# An antibody Fv against a Deferribacterales winged helix-turn-helix regulator

The target, a winged helix-turn-helix transcriptional regulator from Deferribacterales: MNIYDIYAEKLKVLGHPIRLQLVHGLSKKECNVTKISEMMSIPQAIISRHLSLLKNAGIVEGERDKNVICYKVIDEKIRKIVDILMEEEE

The starting Fv: VH: QVQLVQSGAEVKKPGASVKVSCKAFGYTFTSYLIHWVRQAPGQGLEWVGWINADKGKTNYAQKFQGRVTMTRDTSISTAYMELSRLRSDDTAVYYCARSHLGTWDLDIWGQGTMVTVSS VL: DIQMTQSPSSVSASVGDRVTIACRASESIGKHLNWYQQRPGKAPQLLIYAADSLQSGVPSRFSGSGSGTDFTLTINSLQPEDFATYYCQQYDNLPATFGGGTKLEIK

Folding the sequences together gives this model.
Amino acid sequence: MNIYDIYAEKLKVLGHPIRLQLVHGLSKKECNVTKISEMMSIPQAIISRHLSLLKNAGIVEGERDKNVICYKVIDEKIRKIVDILMEEEE
Amino acid sequence: QVQLVQSGAEVKKPGASVKVSCKAFGYTFTSYLIHWVRQAPGQGLEWVGWINADKGKTNYAQKFQGRVTMTRDTSISTAYMELSRLRSDDTAVYYCARSHLGTWDLDIWGQGTMVTVSS
Amino acid sequence: DIQMTQSPSSVSASVGDRVTIACRASESIGKHLNWYQQRPGKAPQLLIYAADSLQSGVPSRFSGSGSGTDFTLTINSLQPEDFATYYCQQYDNLPATFGGGTKLEIK
């Protein structure tokens, strides 16, 4: 297995405006789909599809919290990359 | 460089309205929420609501529902909060603050706008 | 609404001391808690997000811990610039609510 193949695939999945935004927001906290949908003004069905793609790539995972699923970023390297991209310059 | 700059202090009579502006500098305004938080003199912090700067969707604390309107103008990177039917207990410093979408990390705050409601 | 109770309401400490500030939620909020510092006459500044994550640019002497209903902010080796009021804030359920604040006086 080539490490370049693994991370190229993760970066390809991350290369979408909605998924990049989701990963950045989730890297700051665990959240449920309803809260994410409201804050982004994007329908839940669309958010859920993008979260599925991120989960299948091993970037996020969902945990049940009460009656909802909260997602979090589990790939530490991807989290760091997104944090770097979102830093403001002086 | 990254900052939120608010309009100046306001003095209003009970029953009037006030509109506070919050202009963003040094970052992409439409990538964030703008929250409004107030602080009465000598008191703690109270969340008023947020607006999605890109889409214009709002969420208000129930206490302010029906009296607050949050808007924005993306062409000048400016958010607004209007509070109507002012009462003396609305006297406070009103802050705007940004957060990333999907988070509540209020990482950049405006300098605050004092609104005084007195007869 | 979720009520946030901070203790103590004020504390006096010396430069170099270790100070802890407690925050309790009226129901479980997981790790959905932030800490802010407000210096006199200034806007609040984010210190800690998600209960225990240090905001960029915040000195490492600040740390947060806790989950569920009980949270603490710790300041190691207190500095003169740490004179301020500290607020916790939950964002698990709307409306987001703040604790009543803890005023830290350095003596």
């Amino acid at each position: 297995m080539n490490i370049y193949d693994i991370y190229a695939e993760k970066l390809k999945v991350l290369g979408h405006p909605i998924r990049l935004q989701l990963v950045h927001g989730l890297s700051k906290k665990e959240c449920n789909v309803t809260k994410i949908s409201e804050m982004m003004s994007i329908p839940q069905a669309i958010i859920s599809r993008h979260l599925s793609l991120l989960k299948n790539a091993g970037i996020v995972e969902g945990e049940r919290d009460k009656n909802v699923i909260c997602y979090k970023v589990i790939d530490e390297k991807i989290r760091k990359i997104v944090d770097i991209l979102m830093e403001e310059e002086e | 460089q990254v900052q939120l700059v608010q309009s100046g202090a306001e003095v209003k009579k009970p029953g009037a309205s006030v509109k506070v502006s919050c202009k963003a500098f040094g970052y992409t305004f439409t990538s964030y929420l703008i929250h409004w938080v107030r602080q009465a003199p000598g008191q703690g912090l109270e969340w008023v609501g947020w607006i999605n700067a890109d889409k214009g969707k709002t969420n208000y604390a129930q206490k302010f529902q029906g009296r607050v309107t949050m808007t924005r103008d993306t062409s000048i990177s400016t958010a607004y909060m209007e509070l109507s039917r002012l009462r003396s207990d609305d006297t406070a410093v009103y802050y705007c603050a940004r957060s990333h979408l999907g988070t509540w990390d209020l990482d950049i705050w405006g300098q605050g706008t004092m609104v005084t409601v007195s007869s | 609404d979720i009520q946030m109770t901070q203790s103590p309401s004020s504390v006096s400490a010396s430069v170099g001391d270790r100070v802890t500030i407690a925050c309790r939620a009226s129901e479980s909020i997981g790790k959905h808690l932030n800490w802010y510092q407000q210096r006199p006459g200034k806007a609040p500044q984010l210190l800690i997000y998600a209960a225990d994550s240090l905001q960029s640019g915040v000195p490492s002497r600040f740390s947060g811990s806790g989950s569920g209903t009980d949270f603490t902010l710790t300041i190691n080796s207190l500095q003169p610039e740490d004179f301020a009021t500290y607020y916790c804030q939950q964002y698990d359920n709307l409306p987001a609510t703040f604790g009543g604040g803890t005023k830290l006086e350095i003596k």

Binder residues carry the prefix H: (heavy chain) or L: (light chain), and unprefixed residues belong to the target. Numbering is sequential along each chain and follows no antibody scheme. All structures and outcomes here were computed, and binding was never measured.

The site comprised Gln21, His24, Gly25, Lys28, Lys35, Glu38, Met39 and Met40 in helices, and Lys29, Glu30, Cys31, Ser41, Glu88 and Glu89 in loops. In the starting model, H:Leu33, H:Trp50 and H:Trp104 gathered around Met39, H:His100 rested on His24, and the light chain reached Lys28 and Lys35. Each step applied replacements to the template, meaning the best design so far.

## The Ser41 edge, Lys35 and Glu88

Step 1 combined H:K55W and H:K57A, replacing two CDR-H2 lysines that lay against Ser41. The pair was predicted to impair binding severely. No reliable pose emerged, and it may be that flexible polar chains suited this edge better than a bulky ring and a methyl group.

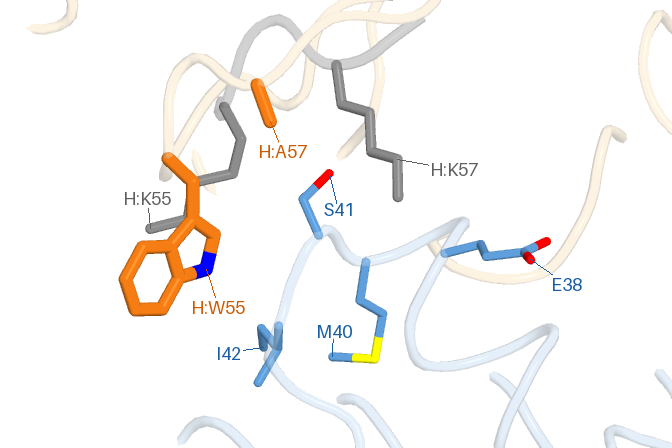
H:K55W and H:K57A near Glu38, Met40, Ser41 and Ile42, with old side chains gray, new ones orange and target residues blue. Throughout, dashed lines are the polar contacts of just the one model drawn; the text counts only contacts that most of the models share.

Step 2 made H:D105S in CDR-H3, where the aspartate grazed Lys28, and L:D92Y in CDR-L3, where the backbone hydrogen-bonded to Lys35. The variant was far inferior by the score and could not be placed with confidence. Removing two acids near target lysines probably weakened the charge match.

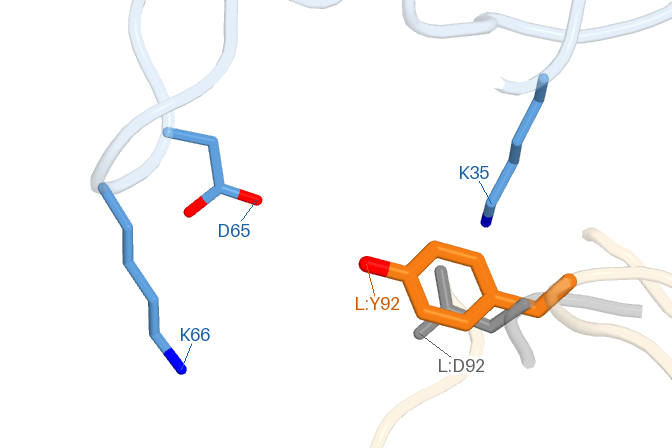
L:D92Y with Lys35, Asp65 and Lys66.

In step 3, H:N52H and H:K55N altered CDR-H2. The asparagine had hydrogen-bonded to the Met39 backbone, and the lysine had touched Ser41. These replacements were predicted to destabilize the complex greatly, leaving its geometry uncertain. A bond to backbone demands precise reach, which histidine may have lacked, though either change could have been responsible.

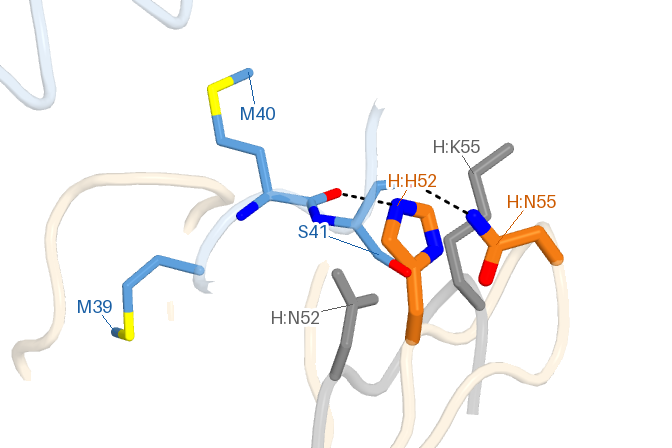
H:N52H and H:K55N beside Met39, Met40 and Ser41.

Step 4 paired H:R98G, at a CDR-H3 arginine salt-bridged to Glu88, with L:N93R, at a CDR-L3 asparagine that brushed Lys35. This was predicted to be very harmful, and no dependable contacts could be read. Glycine could not have kept the bridge, and the added arginine may have repelled Lys35.

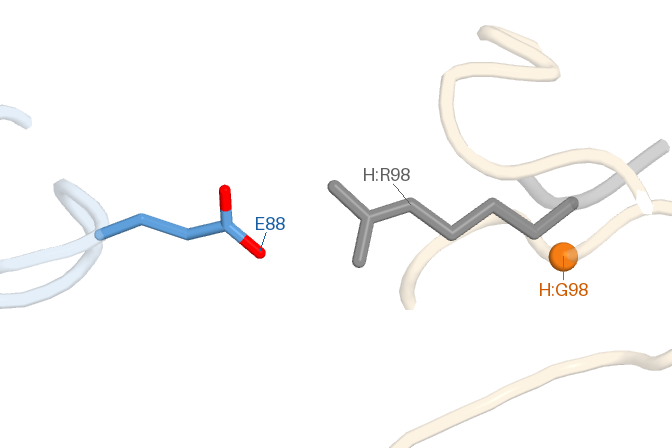
H:R98G opposite Glu88.

Step 5 introduced H:L101E and H:T103G into CDR-H3. The leucine had lightly touched Gln21, Gly25, Met39 and Met40, while the threonine sat against Gly25 and Lys28. By the score, the result was much inferior. No clear pose was found; a charge beside the methionines and a floppier loop were both plausible costs.

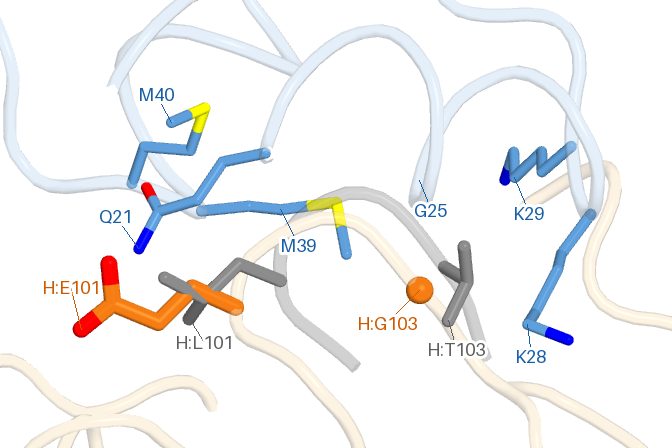
H:L101E and H:T103G among Gln21, Gly25, Lys28, Lys29, Met39 and Met40.

Step 6 tried H:K55N at the Ser41 contact again, now with L:S28A in CDR-L1, whose serine just reached Lys66. The combination was predicted to impair binding sharply, and the docking was unresolved. Every variant lacking H:Lys55 had fared poorly, which suggested a role for it, although it was never replaced alone.

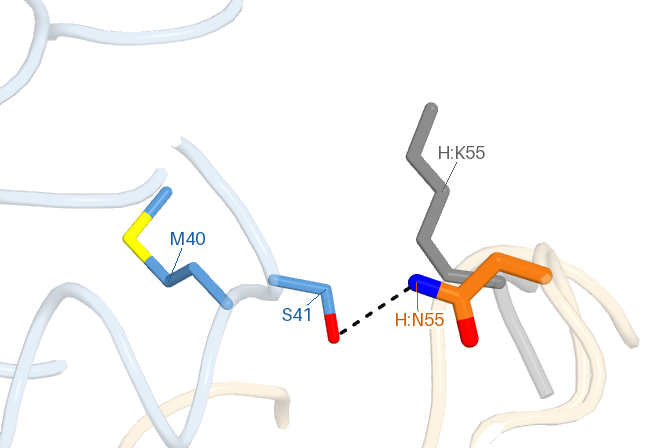
H:K55N next to Met40 and Ser41.

## The surface around Lys28, Lys29 and Lys35

Step 7 brought together L:K31I and L:D92E. The CDR-L1 lysine had no consistent partner, and the aspartate bonded to Lys35 through its own backbone. The pair was predicted to improve binding and became the template. L:Ile31 packed against Lys29, while L:Glu92 kept the backbone bond and added a salt bridge to Lys35. The longer acid probably reached the lysine more easily, and isoleucine offered Lys29 a nonpolar surface in place of a like charge. Their separate shares were unknown.

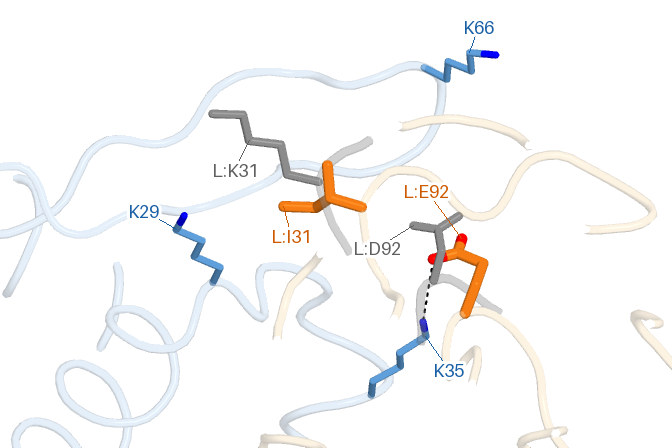
L:K31I and L:D92E with Lys29, Lys35 and Lys66.

Step 8 enlarged two small residues with H:G102V and L:A50D. The CDR-H3 glycine had skimmed Glu30, Ile36 and Met39, and the CDR-L2 alanine had rested on Lys29. The changes were predicted to destabilize the complex markedly. No trustworthy arrangement remained, perhaps because one or both positions lacked room.

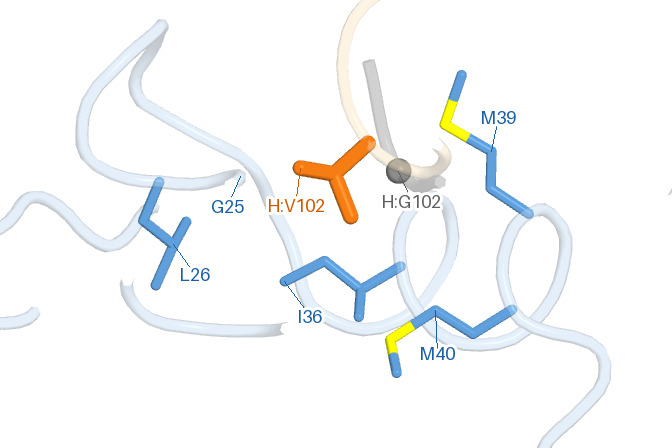
H:G102V amid Gly25, Leu26, Ile36, Met39 and Met40.

Step 9 changed only the alanine against Lys29, as L:A50Q. It was predicted to be very harmful, and the model failed to settle on a pose. Since glutamine is neutral, size or polarity seemed the likely problem.

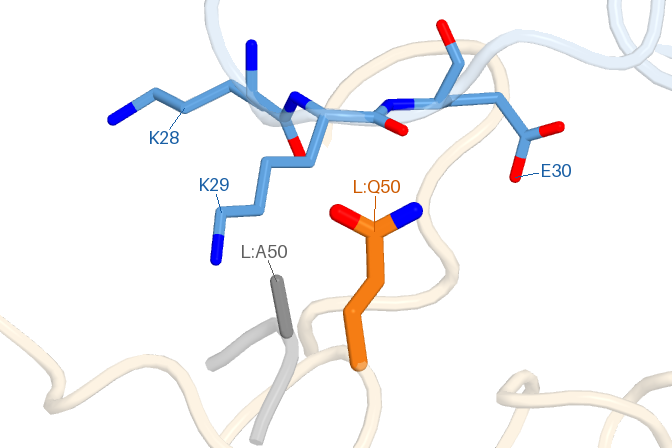
L:A50Q near Lys28, Lys29 and Glu30.

Step 10 joined L:D52K, at a CDR-L2 aspartate salt-bridged to Lys29, with L:Y91W, at a CDR-L3 tyrosine whose backbone bonded to Lys35. The design was far inferior to the template by the score. L:Lys52 found no steady partner, and L:Trp91 lay against Glu30 without the Lys35 bond. H:Asn59 gained a hydrogen bond to Glu38 and H:His100 met Lys28, but H:Asp105 lost its salt bridge to Lys28, H:Thr103 left Gly25 and L:Ile31 left Lys29. The reversed charge, the larger ring or both apparently shifted the interface.

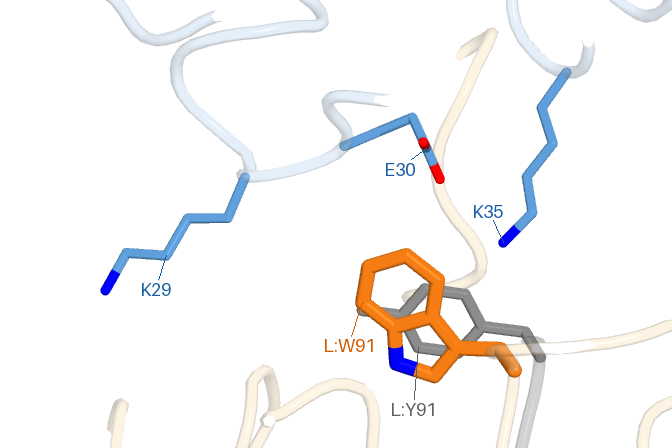
L:Y91W with Lys29, Glu30 and Lys35.

In step 11, L:Y49M replaced a framework tyrosine lying against Lys28, and L:Y91K replaced the tyrosine bonded to Lys35. Together they were predicted to impair binding heavily, with no credible pose. Losing an aromatic face for Lys28, or adding positive charge near the target's lysines, could have been the cause.

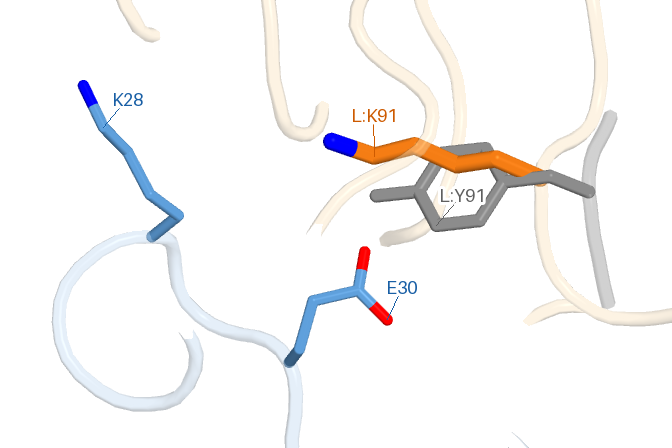
L:Y91K with Lys28 and Glu30.

Step 12 tested L:A50D alone at the Lys29 contact. It was predicted to destabilize the complex strongly, and the Fv's placement was uncertain. Even a charge complementary to Lys29 did not help. Taken with the glutamine result, this pointed to a tight spot suited to a small nonpolar residue.

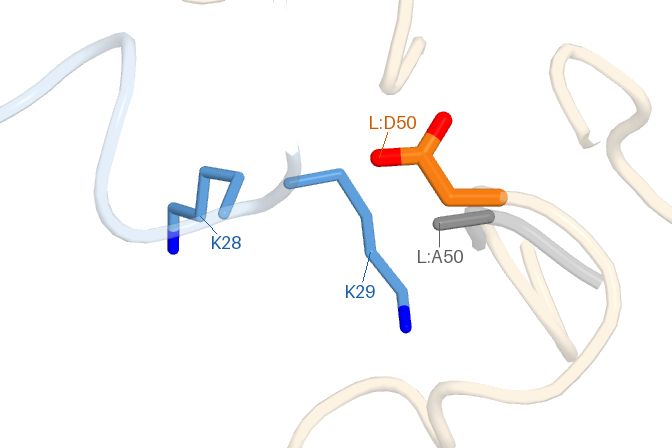
L:A50D beside Lys28 and Lys29.

## CDR-H3 and the Met39 patch

Step 13 made the single replacement H:R98K at the salt bridge to Glu88. The variant was much inferior by the score. Lysine kept the bridge, but H:Asp105 lost its own to Lys28 and H:Thr103 came off Gly25. Meanwhile H:Asn59 bonded to Glu38, H:His100 met Lys28 and H:Leu101 settled on Met40. These mixed changes did not clearly explain so large a loss. Arginine's branched, hydrogen-bonding tip may have helped shape the loop.

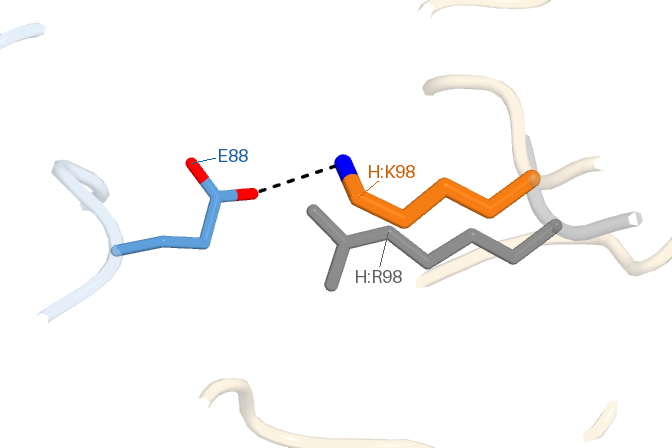
H:R98K opposite Glu88.

Step 14 was H:G102K, at the glycine in glancing contact with Glu30, Ile36 and Met39. The replacement was predicted to be severely harmful and gave no reliable pose. As may have happened with valine, a side chain probably crowded the target or disfavored a backbone turn open to glycine.

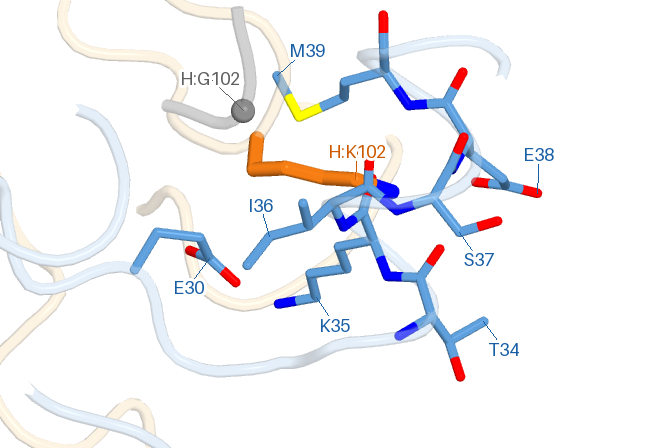
H:G102K, laid onto the template's pose, with Glu30, Lys35, Ile36, Glu38 and Met39.

Step 15 coupled H:L33H, at the CDR-H1 leucine against Met39, with L:Y91N, at the backbone link to Lys35. The pair was predicted to impair binding greatly, and its contacts could not be assigned. Polar histidine may have suited the methionine poorly, or asparagine may have left the tyrosine's space unfilled.

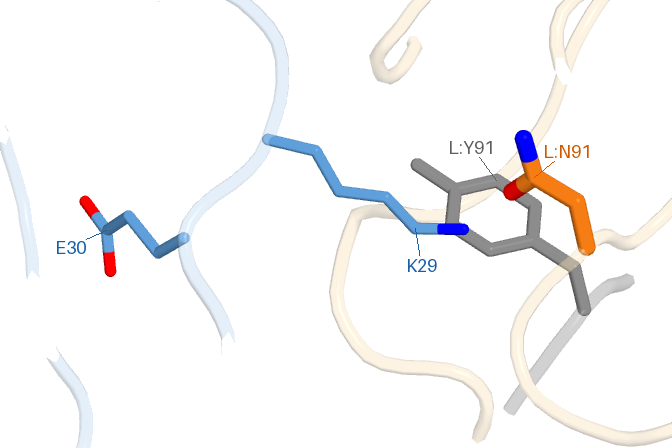
L:Y91N near Lys29 and Glu30.

Step 16 combined H:N52I, at the hydrogen bond to the Met39 backbone, and L:Y49D, at the ring against Lys28. It was far inferior by the score, with no well-defined complex. Isoleucine's side chain cannot form that bond, and aspartate offers a lysine charge but little packing surface, so either could have contributed.

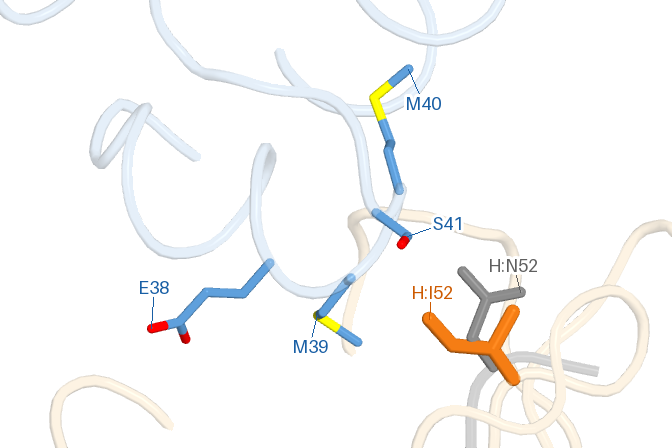
H:N52I alongside Glu38, Met39, Met40 and Ser41.

## CDR-L1 and CDR-H1 at the rim

Step 17 made L:H32F in CDR-L1, where histidine had brushed Lys29, Glu30 and Lys35. It was predicted to stabilize the complex and was carried into the template. Phenylalanine lightly touched Lys29, Glu30 and Cys31, while framework H:Val2 lost its contact with Glu88. The contacts offered no clear explanation, though a larger nonpolar ring may have filled the local space better.

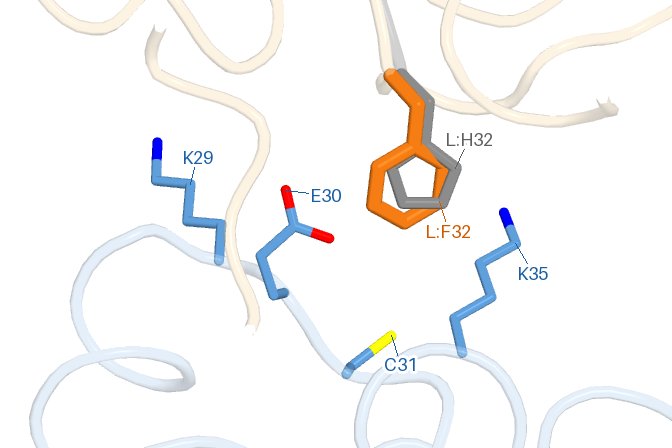
L:H32F with Lys29, Glu30, Cys31 and Lys35.

Step 18 replaced two CDR-H1 tyrosines through H:Y27F and H:Y32S. The first had grazed Glu88, and the second had hydrogen-bonded to it. The pair was predicted to be helpful, and both were kept. H:Phe27 still only grazed Glu88, and H:Ser32 had no lasting target contact. The hydrogen bond thus appeared dispensable in this setting, but the contacts did not account for the gain.

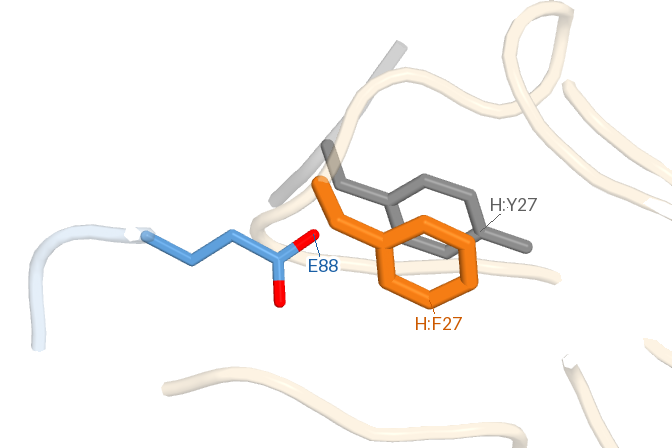
H:Y27F near Glu88.

## The whole interface

The best design came from step 18 and carried H:Y27F, H:Y32S, L:K31I, L:H32F and L:D92E. It was far superior to the start by the score, and its interface was modelled with confidence.

Its sequence: VH: QVQLVQSGAEVKKPGASVKVSCKAFGFTFTSSLIHWVRQAPGQGLEWVGWINADKGKTNYAQKFQGRVTMTRDTSISTAYMELSRLRSDDTAVYYCARSHLGTWDLDIWGQGTMVTVSS VL: DIQMTQSPSSVSASVGDRVTIACRASESIGIFLNWYQQRPGKAPQLLIYAADSLQSGVPSRFSGSGSGTDFTLTINSLQPEDFATYYCQQYENLPATFGGGTKLEIK

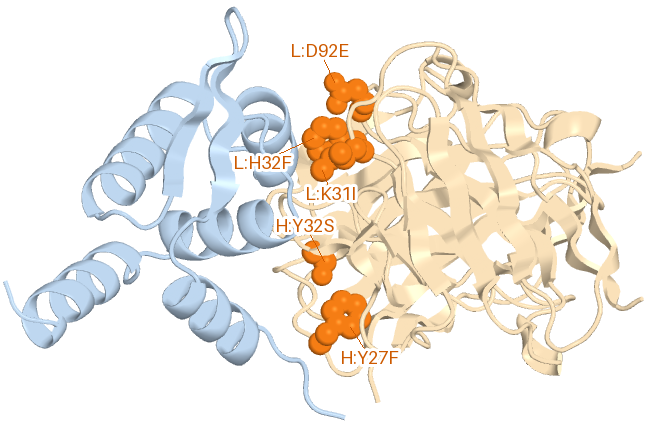
The final complex, with the target pale blue, the binder pale orange and side chains that differ from the start as orange spheres.

The predictions favored a nonpolar cradle for Met39, formed by H:Leu33, H:Trp50 and H:Trp104, with H:Asn52 bonding to the target backbone. Beside it, H:Lys55 and H:Lys57 lay against Ser41, the latter also bridging to Glu38. Support for these was indirect, as the tryptophans were never varied and the others changed only in pairs.

Around the target's lysines, the favored pattern was an acid for the charged tip, often with a packing surface for the stem. Lys28 had H:Asp105, H:Thr103 and L:Tyr49; Lys29 had L:Asp52, L:Ile31, L:Ala50 and a hydrogen bond from L:Ser53; and Lys35 had L:Glu92.

Single replacements gave the firmest guidance: the predictions preferred H:Arg98 to lysine opposite Glu88, L:Phe32 to histidine, and the small H:Gly102 and L:Ala50 to the larger residues tried. Less directly, they argued against replacing L:Tyr91, putting polar side chains against Met39, and removing acids or adding positive charge near the target's lysines.